The target is the Stage 0 sporulation protein A homolog from Clostridia.

Target sequence: MEQTYWLLAVDDEPDILRTNRKYLESRGYKVDTAICAMDGLELLRQRSYDCILLDVLLPDLNGFALCQAVRDITSAPILFLSCMDDEEDKIRGLMAGGDDYITKPYSLKELAARVYAQVRRSVMQGFIIDHHQQSLTAGNHVIPLSQKEFDLFLYLLGNPGRILTPDELYREVWRTGKPDTTNSVAVHIARLRRKLDEVGHLVGSIETVRGEGYEFQPRSEARTRL

Starting minibinder sequence: SKKLKEKLKKQALAHEHDRLMAQLLLIEYAMRKMPDNPEAQDLAQRILIFNTKYGKKPDFSIEEYKEIIKEEKAFIAEYEAFKKKYGIKN

The predicted pose of the binder on its target:
């Protein structure tokens, strides 16, 4: 029942790392620290984290570049920490794939609240997406997906409760991959639905809306219990 | 306007720079995992020195970006030649 969440903090200032780590550990997190981008990359290759704190100004490259370098190996939320509060830097962080941008000076309470919000969002989904393995983990089940199934699942997740036509799904999902000219959207939806059947109570379900398309229904604990 | 066009050009160069720096970090990491290859260690060290030169500066002029990007692409080309020389895939 109790789960320890792991954080990675990358900052070249040891006093900041020590202060932030101490506070976050008092909140029940385990915190690894790195003083440069290369050391941060090394740690990310060795273990998974539930949230990553990246200072923008690192000695060996900027934090935006590190974020881009690691996005293929981690889906963890990335929060940038920066003395820079201009709009261009915030946009650059979002373009790099960051999830939040915290401007210095910040209080330790603000830092912890933003970390909690990011960690809580991941836990509230009830499942984990592994972009590297193209897999879904829900409870004790690891479900590998084909490339097209994975791309479809991600698109459906991004549009919960919206009825998506086969034409839209084909246009948005197949344009970024190699089409299978012998398969259709319906075939891939059926394969994906079948794989989700055993974990639907943790993930959700794909509903067919006759004559219109497909709709992803996220997990609903109240409705599934009735 | 000319001012808007210069801003958009600089933003594109900044994005390209970030993308190339990410590739250089991954190259440096890969080269450091080959400790018995002096050519790999030399490449890793030169990338580290290059990145450190620019790591604490948050932004550059358009002309600086162009020069930086040229050097970054040269490192990537050197890495591609290294992979071919040693039969490395990816």
């Amino acid at each position: 029942m109790e789960q320890t969440y792991w954080l990675l903090a990358v900052d070249d200032e040891p006093d900041i790392l020590r202060t932030n780590r101490k506070y976050l550990e008092s909140r029940g997190y385990k915190v690894d620290t790195a003083i440069c981008a290369m050391d941060g990359l090394e740690l990310l290759r060795q273990r998974s984290y539930d949230c990553i704190l990246l200072d923008v100004l690192l000695p060996d490259l900027n934090g935006f570049a590190l974020c881009q370098a690691v996005r293929d190996i981690t889906s963890a939320p990335i929060l940038f920490l920066s003395c820079m509060d201009d709009e261009e830097d915030k946009i650059r962080g979002l373009m790099a794939g960051g999830d939040d941008y915290i401007t210095k000076p910040y209080s330790l309470k603000e830092l912890a609240a933003r970390v909690y919000a990011q960690v809580r969002r991941s836990v509230m989904q009830g499942f984990i997406i592994d972009h590297h393995q193209q897999s879904l983990t829900a409870g004790n089940h690891v479900i590998p997906l084909s490339q097209k199934e994975f791309d479809l699942f991600l698109y459906l997740l991004g549009n919960p409760g919206r009825i998506l036509t086969p034409d839209e799904l084909y246009r948005e999902v197949w344009r970024t991959g190699k089409p299978d000219t012998t398969n259709s959207v319906a075939v891939h939806i059926a394969r994906l639905r079948r794989k989700l059947d055993e974990v639907g109570h943790l993930v959700g379900s794909i509903e067919t809306v006759r004559g219109e398309g497909y709709e992803f229904q996220p997990r609903s604990e109240a409705r599934t219990r009735l | 306007s000319k001012k808007l066009k210069e801003k958009l050009k600089k933003q594109a160069l900044a994005h390209e720079h970030d993308r190339l720096m990410a590739q250089l970090l991954l190259i440096e990491y890969a080269m450091r995992k080959m400790p018995d290859n002096p050519e790999a260690q030399d490449l890793a060290q030169r990338i580290l020195i290059f990145n450190t030169k620019y790591g604490k500066k948050p932004d550059f002029s358009i002309e600086e970006y162009k020069e930086i990007i040229k050097e970054e692409k040269a490192f990537i080309a050197e890495y591609e030649a290294f992979k071919k020389k040693y039969g490395i895939k990816n």

Every structure and binding outcome here is a computational prediction, and none has been measured in the laboratory.

## Candidate 1: L26V and Y29F

On the binder's first helix, L26 rests against target L41 and A69, while Y29 lies across target M38, L41, E42 and R45. What happens when L26V shortens one side chain and Y29F removes the other's hydroxyl?

Result: The candidate comes out far behind the starting design in the prediction. It cannot be placed reliably on the target, so there are no new contacts to read. Leucine's reach or tyrosine's hydroxyl may matter, but the pair cannot tell us which.

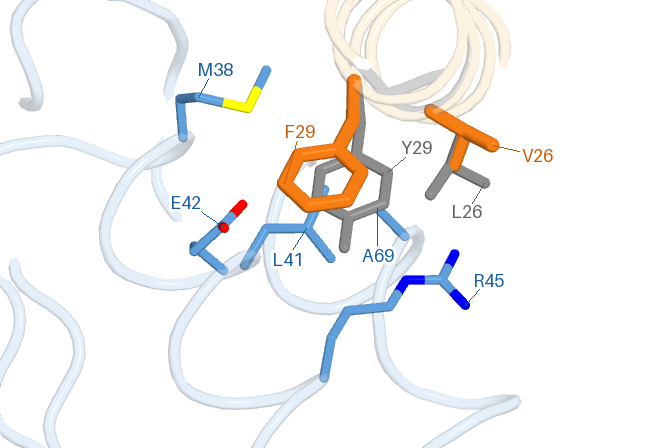
L26V and Y29F laid onto the earlier pose, with old side chains in gray, new ones in orange, and target M38, L41, E42, R45 and A69 in blue. Throughout, dashed lines are the polar contacts of just the one model drawn; some don't hold up in repeat predictions, and the text doesn't count them.

## Candidate 2: Y29R and T52R

Y29R exchanges the ring covering target M38, L41, E42 and R45 for arginine. T52R adds another on the second helix, where threonine grazes target P59 and D60. How do positive charges fare near these acidic residues?

Result: In the prediction this pair falls far behind the start, with no dependable binding arrangement. Arginine may be a poor substitute for a ring lying on nonpolar side chains, although T52R could also be responsible.

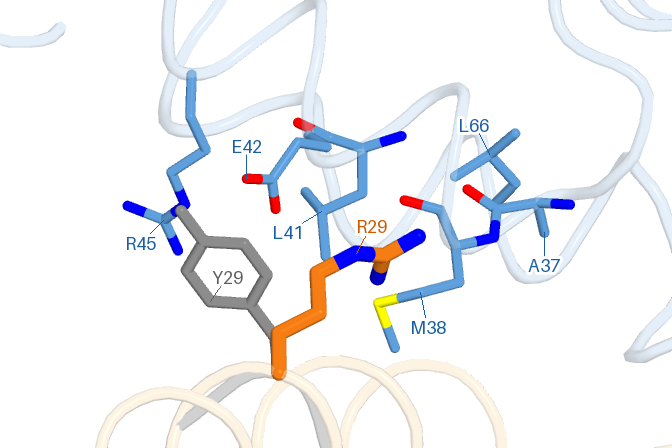
Y29R laid onto the earlier pose, beside target M38, L41, E42 and R45.

## Candidate 3: D18H and L25R

In the first helix, binder D18 hydrogen-bonds to target N62 and forms a salt bridge with target R92. Binder L25 nestles among target M38, L41 and L61. What follows from D18H and L25R together?

Result: The start remains the running best, as this candidate lands far behind in the prediction. Its position on the target is uncertain. Histidine gives up the negative charge facing R92, and arginine brings a charge into a hydrophobic patch; either could be costly.

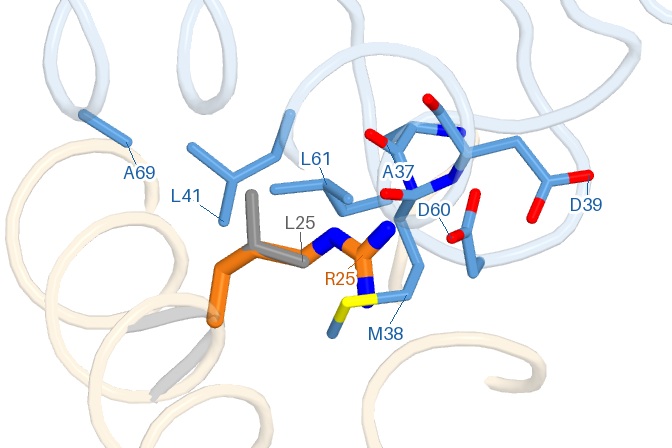
L25R laid onto the earlier pose, among target M38, L41 and L61.

## Candidate 4: K33T

Near the end of the first helix, binder K33 makes a salt bridge with target E42. What does the short, neutral side chain of K33T do here?

Result: It comes out behind in the prediction, without a trustworthy placement. Threonine cannot form that bridge, but one contact is a thin explanation. Its branching next to the backbone may also suit the helix less well.

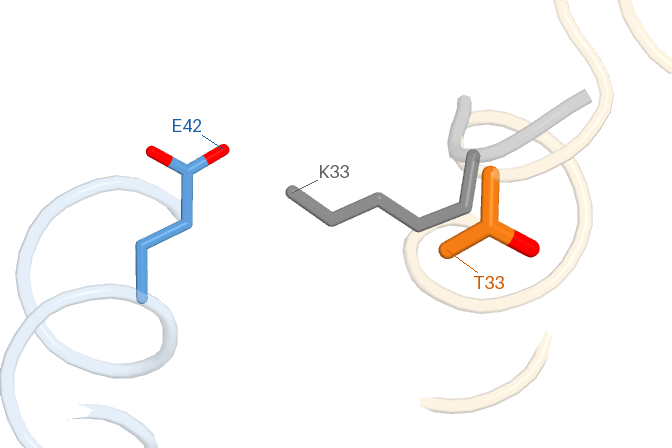
K33T beside target E42.

## Candidate 5: P58I

Binder P58 sits in the loop after the second helix, touching target L57 and hydrogen-bonding through its backbone to target R92. How does the design respond to P58I?

Result: This replacement comes out far ahead in the prediction and is carried forward in the running best. Isoleucine keeps both interactions and also reaches target V56 and N62, while binder A22 gains contact with target A65. The larger hydrophobic side chain probably fills space that proline leaves open.

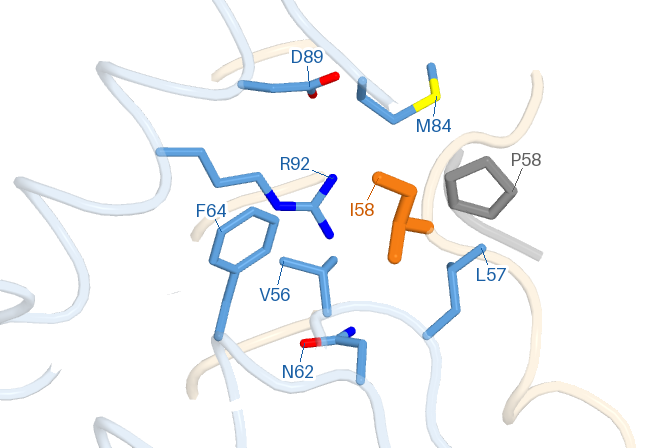
P58I with target V56, L57, N62 and R92.

## Candidate 6: A14Y and G55S

Binder A14, on the first helix, leans on target R92. Binder G55, ending the second, only skims the target loop from L58 to N62. What comes of enlarging both with A14Y and G55S?

Result: The prediction puts the pair behind the running best. Y14 touches target E88 and R92 and hydrogen-bonds to E88, while S55 bonds to the backbone of target L58 and P59 and meets D60 and L61. However, binder K7 loses target E88, and binder A22 loses target A65. The added bulk may shift the binder, and new hydrogen bonds need not repay the cost of removing polar groups from water.

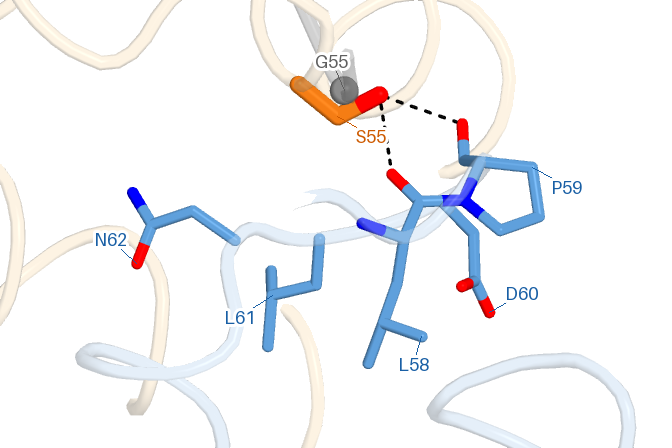
G55S against the target loop from L58 to N62.

## Candidate 7: D18F

Consider binder D18 again, with its hydrogen bond to target N62 and salt bridge to target R92. What if D18F alone puts an aromatic ring there?

Result: The candidate finishes far behind in the prediction. The ring contacts target N62, F64, A65 and L94, but both polar interactions disappear. Elsewhere, binder M21 gains target A65 and binder Y29 bonds to target E42, while binder K7 and A22 lose target E88 and A65, respectively. Extra nonpolar contact apparently cannot replace a small acid matched to its partners.

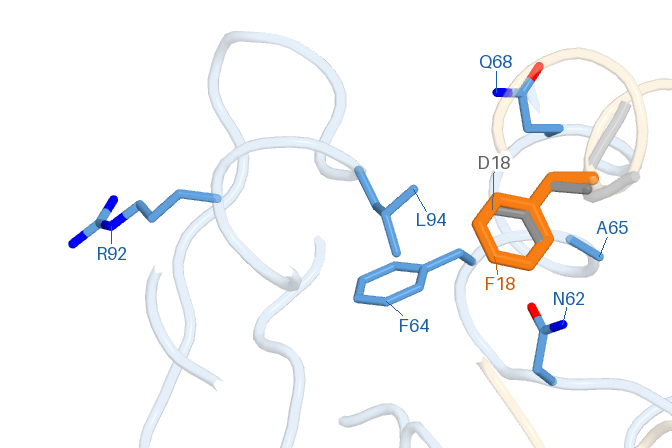
D18F among target N62, F64, A65, R92 and L94.

## Candidate 8: Q11R and A22G

Along the first helix, binder Q11 hardly reaches target E88, while binder A22 sits against target A65, Q68 and A69. Where do Q11R and A22G, adding a charge and removing a methyl group, leave the design?

Result: They bring it out ahead in the prediction, and both join P58I in the running best. R11 forms a salt bridge with target E88 and lies along I91 and M95, while G22 makes only faint contact. Binder H15 gains a hydrogen bond to target Q68, and binder D18 and M21 meet target A65. Arginine may anchor the helix while glycine lets it settle closer, but neither is tested alone.

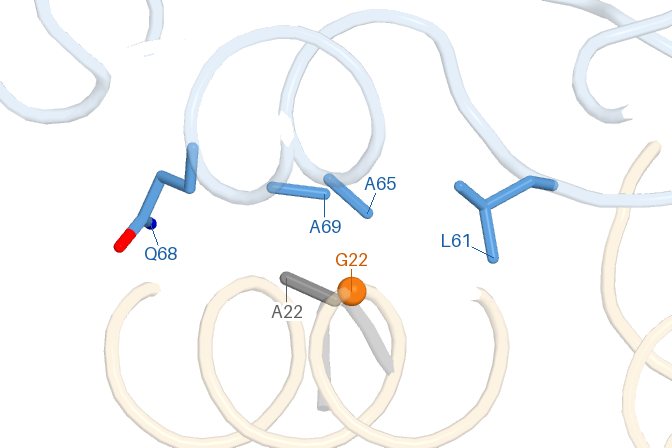
A22G facing target L61, A65, Q68 and A69.

## Candidate 9: L25F

Binder L25 occupies the hydrophobic patch of target M38, L41 and L61. L25F keeps the side chain nonpolar but enlarges it. Does size matter here?

Result: The two designs come out about level in the prediction, so leucine stays. Phenylalanine keeps those neighbors and adds target A37 and L66, while binder R32 loses touch with target M38. The patch seems to accommodate a ring without rewarding it.

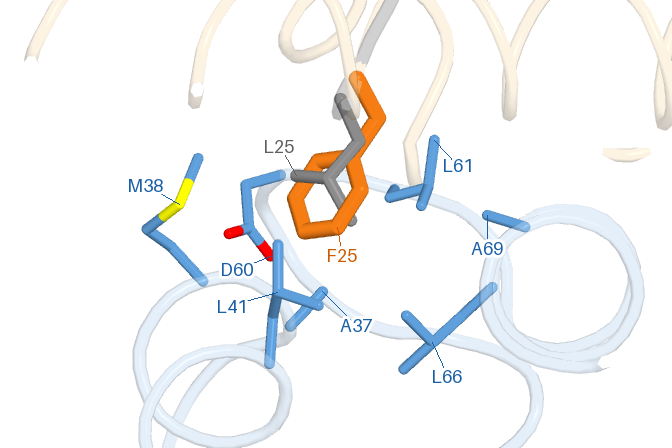
L25F among target A37, M38, L41, L61 and L66.

## Candidate 10: M21Y and N51R

Binder M21, on the first helix, contacts target L61 and A65. Binder N51, on the second, brushes target D60 and L61. What should we expect from M21Y with N51R?

Result: Predicted binding drops far behind the running best, and no reliable complex emerges. The larger side chains may crowd the surface around target L61, though there are no contacts to confirm this.

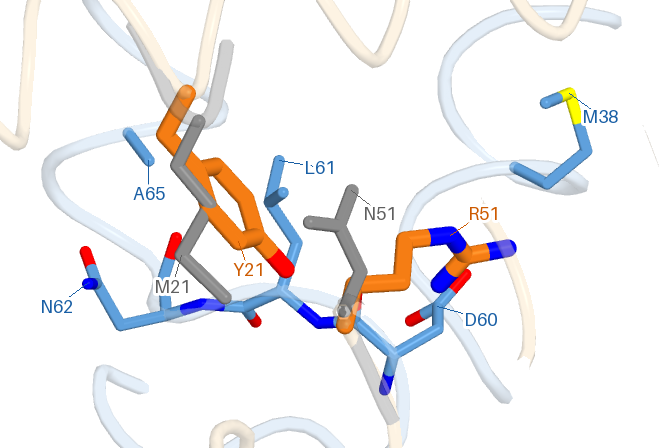
M21Y and N51R laid onto the earlier pose, near target D60, L61 and A65.

## Candidate 11: K7R and Y65L

Early in the first helix, binder K7 lies against target E88 and forms a salt bridge with it. On the third helix, binder Y65 hydrogen-bonds to target R92. How do K7R and Y65L compare with them?

Result: The prediction is roughly a tie, and neither replacement is kept. R7 preserves lysine's interactions, L65 has no lasting contact with the target, and binder H15 loses its hydrogen bond to target Q68. The tyrosine's bond appears dispensable, unless arginine offsets its loss.

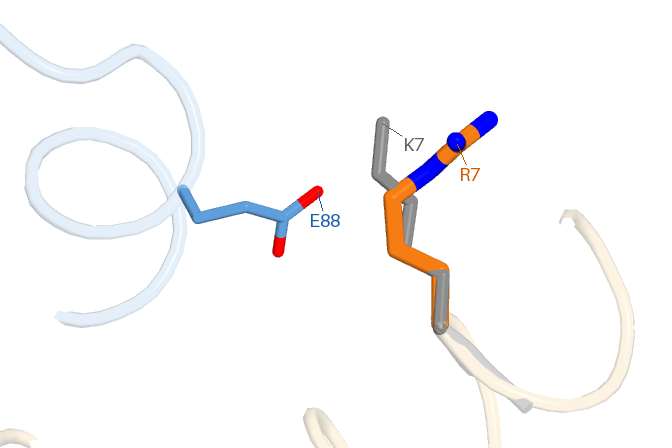
K7R beside target E88.

## Candidate 12: K7M

K7M keeps a long side chain but removes the charge that pairs binder K7 with target E88. How much is that charge worth?

Result: The candidate runs about even in the prediction, and lysine is retained. Methionine still touches E88 without a salt bridge, suggesting that this particular charge pair contributes little.

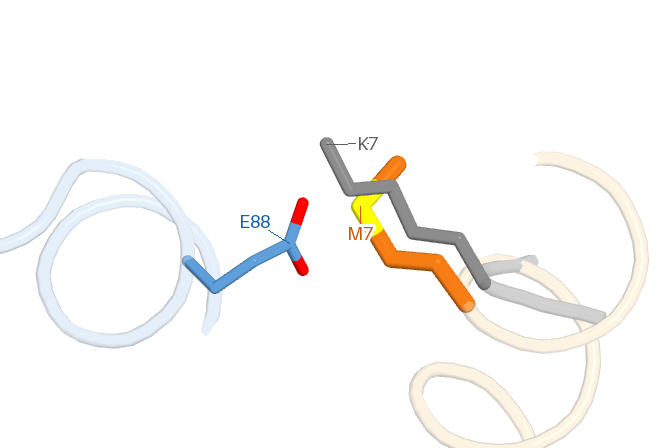
K7M next to target E88.

## Candidate 13: M21A and G55A

M21A trims the binder side chain resting on target L61 and A65. G55A adds a methyl group where glycine lightly meets the target loop from L58 to N62. What does this redistribution of bulk do?

Result: The pair moves ahead in the prediction and enters the running best. A55 presses against target D60 and L61, while A21 only grazes target L61 and A65. Binder K33 loses its salt bridge to target E42, and binder K56 its contact with target L57. Alanine favors helices and may fit snugly on both sides of L61, though the credit cannot be divided.

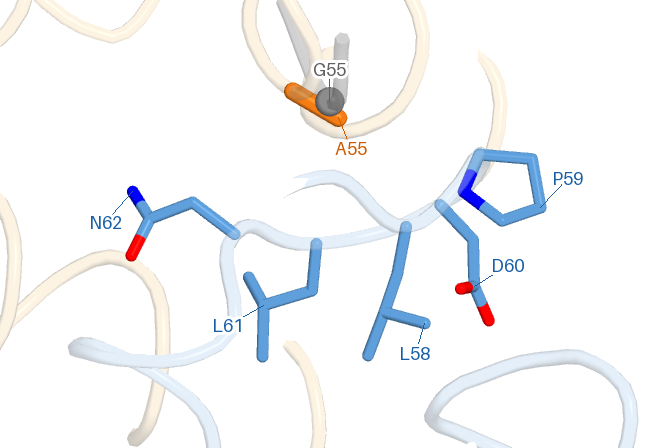
G55A beside target residues L58 through N62.

## Candidate 14: A14L and G22R

Binder A14 touches target R92, and binder G22 lies just within reach of target L61, A65 and A69. What happens when A14L and G22R extend both from the first helix?

Result: This candidate trails far behind in the prediction and has no well-defined placement. Arginine plausibly lacks room where the binder and target helices approach closely, but A14L may share the blame.

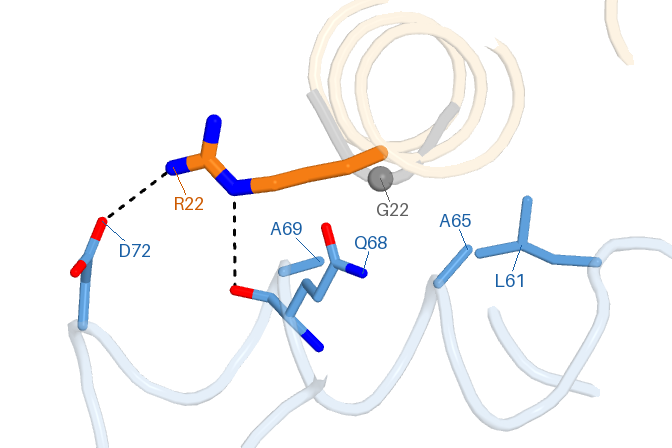
G22R facing target L61, A65, Q68, A69 and D72.

## Candidate 15: R11F and A55L

Binder R11 pairs with target E88 and lies along I91 and M95, while binder A55 meets target D60 and L61. How do the more hydrophobic side chains of R11F and A55L fare?

Result: They come out far behind in the prediction, leaving the running best unchanged. F11 contacts target I91, R92 and M95 but forfeits the salt bridge, and L55 touches target P59 instead of D60 and L61. Binder K56 loses target D12 and L58, and binder H15 loses a backbone hydrogen bond with target Q68, although binder K33 regains target E42 and binder I58 reaches target F64. Crowding at the loop, the missing charge or both could explain the decline.

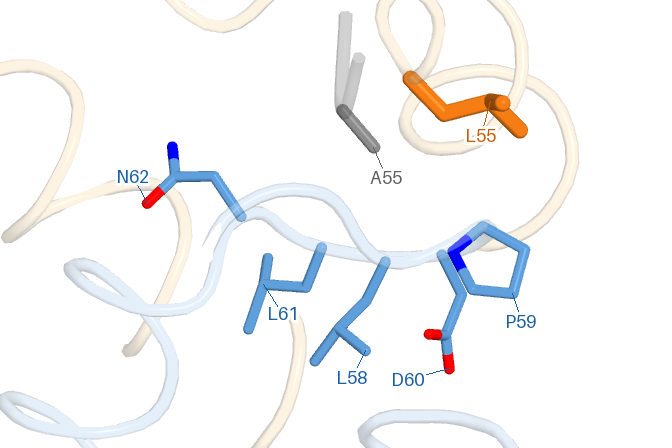
A55L beside the target loop from L58 to N62.

## What the predictions favor

The overall best is candidate 13, which carries Q11R, M21A, A22G, G55A and P58I and comes out far ahead of the start in the prediction.

Final sequence: SKKLKEKLKKRALAHEHDRLAGQLLLIEYAMRKMPDNPEAQDLAQRILIFNTKYAKKIDFSIEEYKEIIKEEKAFIAEYEAFKKKYGIKN

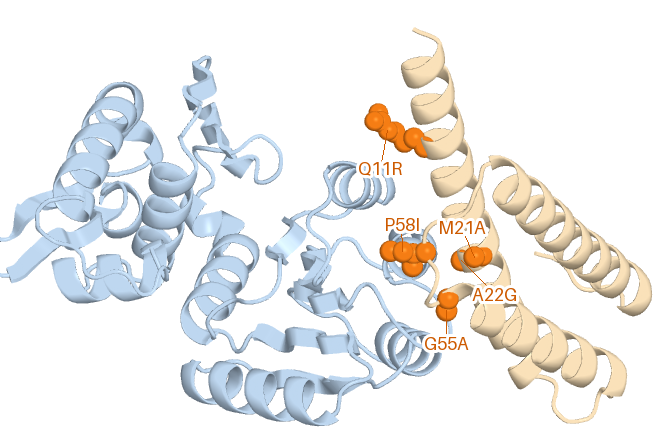
The whole final complex, with the target in pale blue, the binder in pale orange and side chains that differ from the start as orange spheres.

The predictions favor a binder that covers two largely hydrophobic areas. Binder L25, L26 and Y29 cover the patch around target M38 and L41, with phenylalanine tolerated at 25. In the binder's loop, isoleucine at 58 reaches target V56, L57, N62 and M84, and gives the clearest gain from a single replacement.

Selected charges complement this packing. Binder position 18 favors aspartate, facing target N62 and R92. The best design also pairs binder R11 with target E88 and binder K56 with target D12, though neither is tested alone. Charge at binder position 7 seems optional, and lysine is preferred to threonine at 33 even though its salt bridge can be lost.

Near target L61 and A65, the predictions favor small binder residues: alanine at 21 and 55, and glycine at 22. They argue against a ring at 18 and, with the caution due to paired replacements, against bulk at 14, 21, 22 or 55, arginine at 25 or 29, and trimming L26 and Y29 together.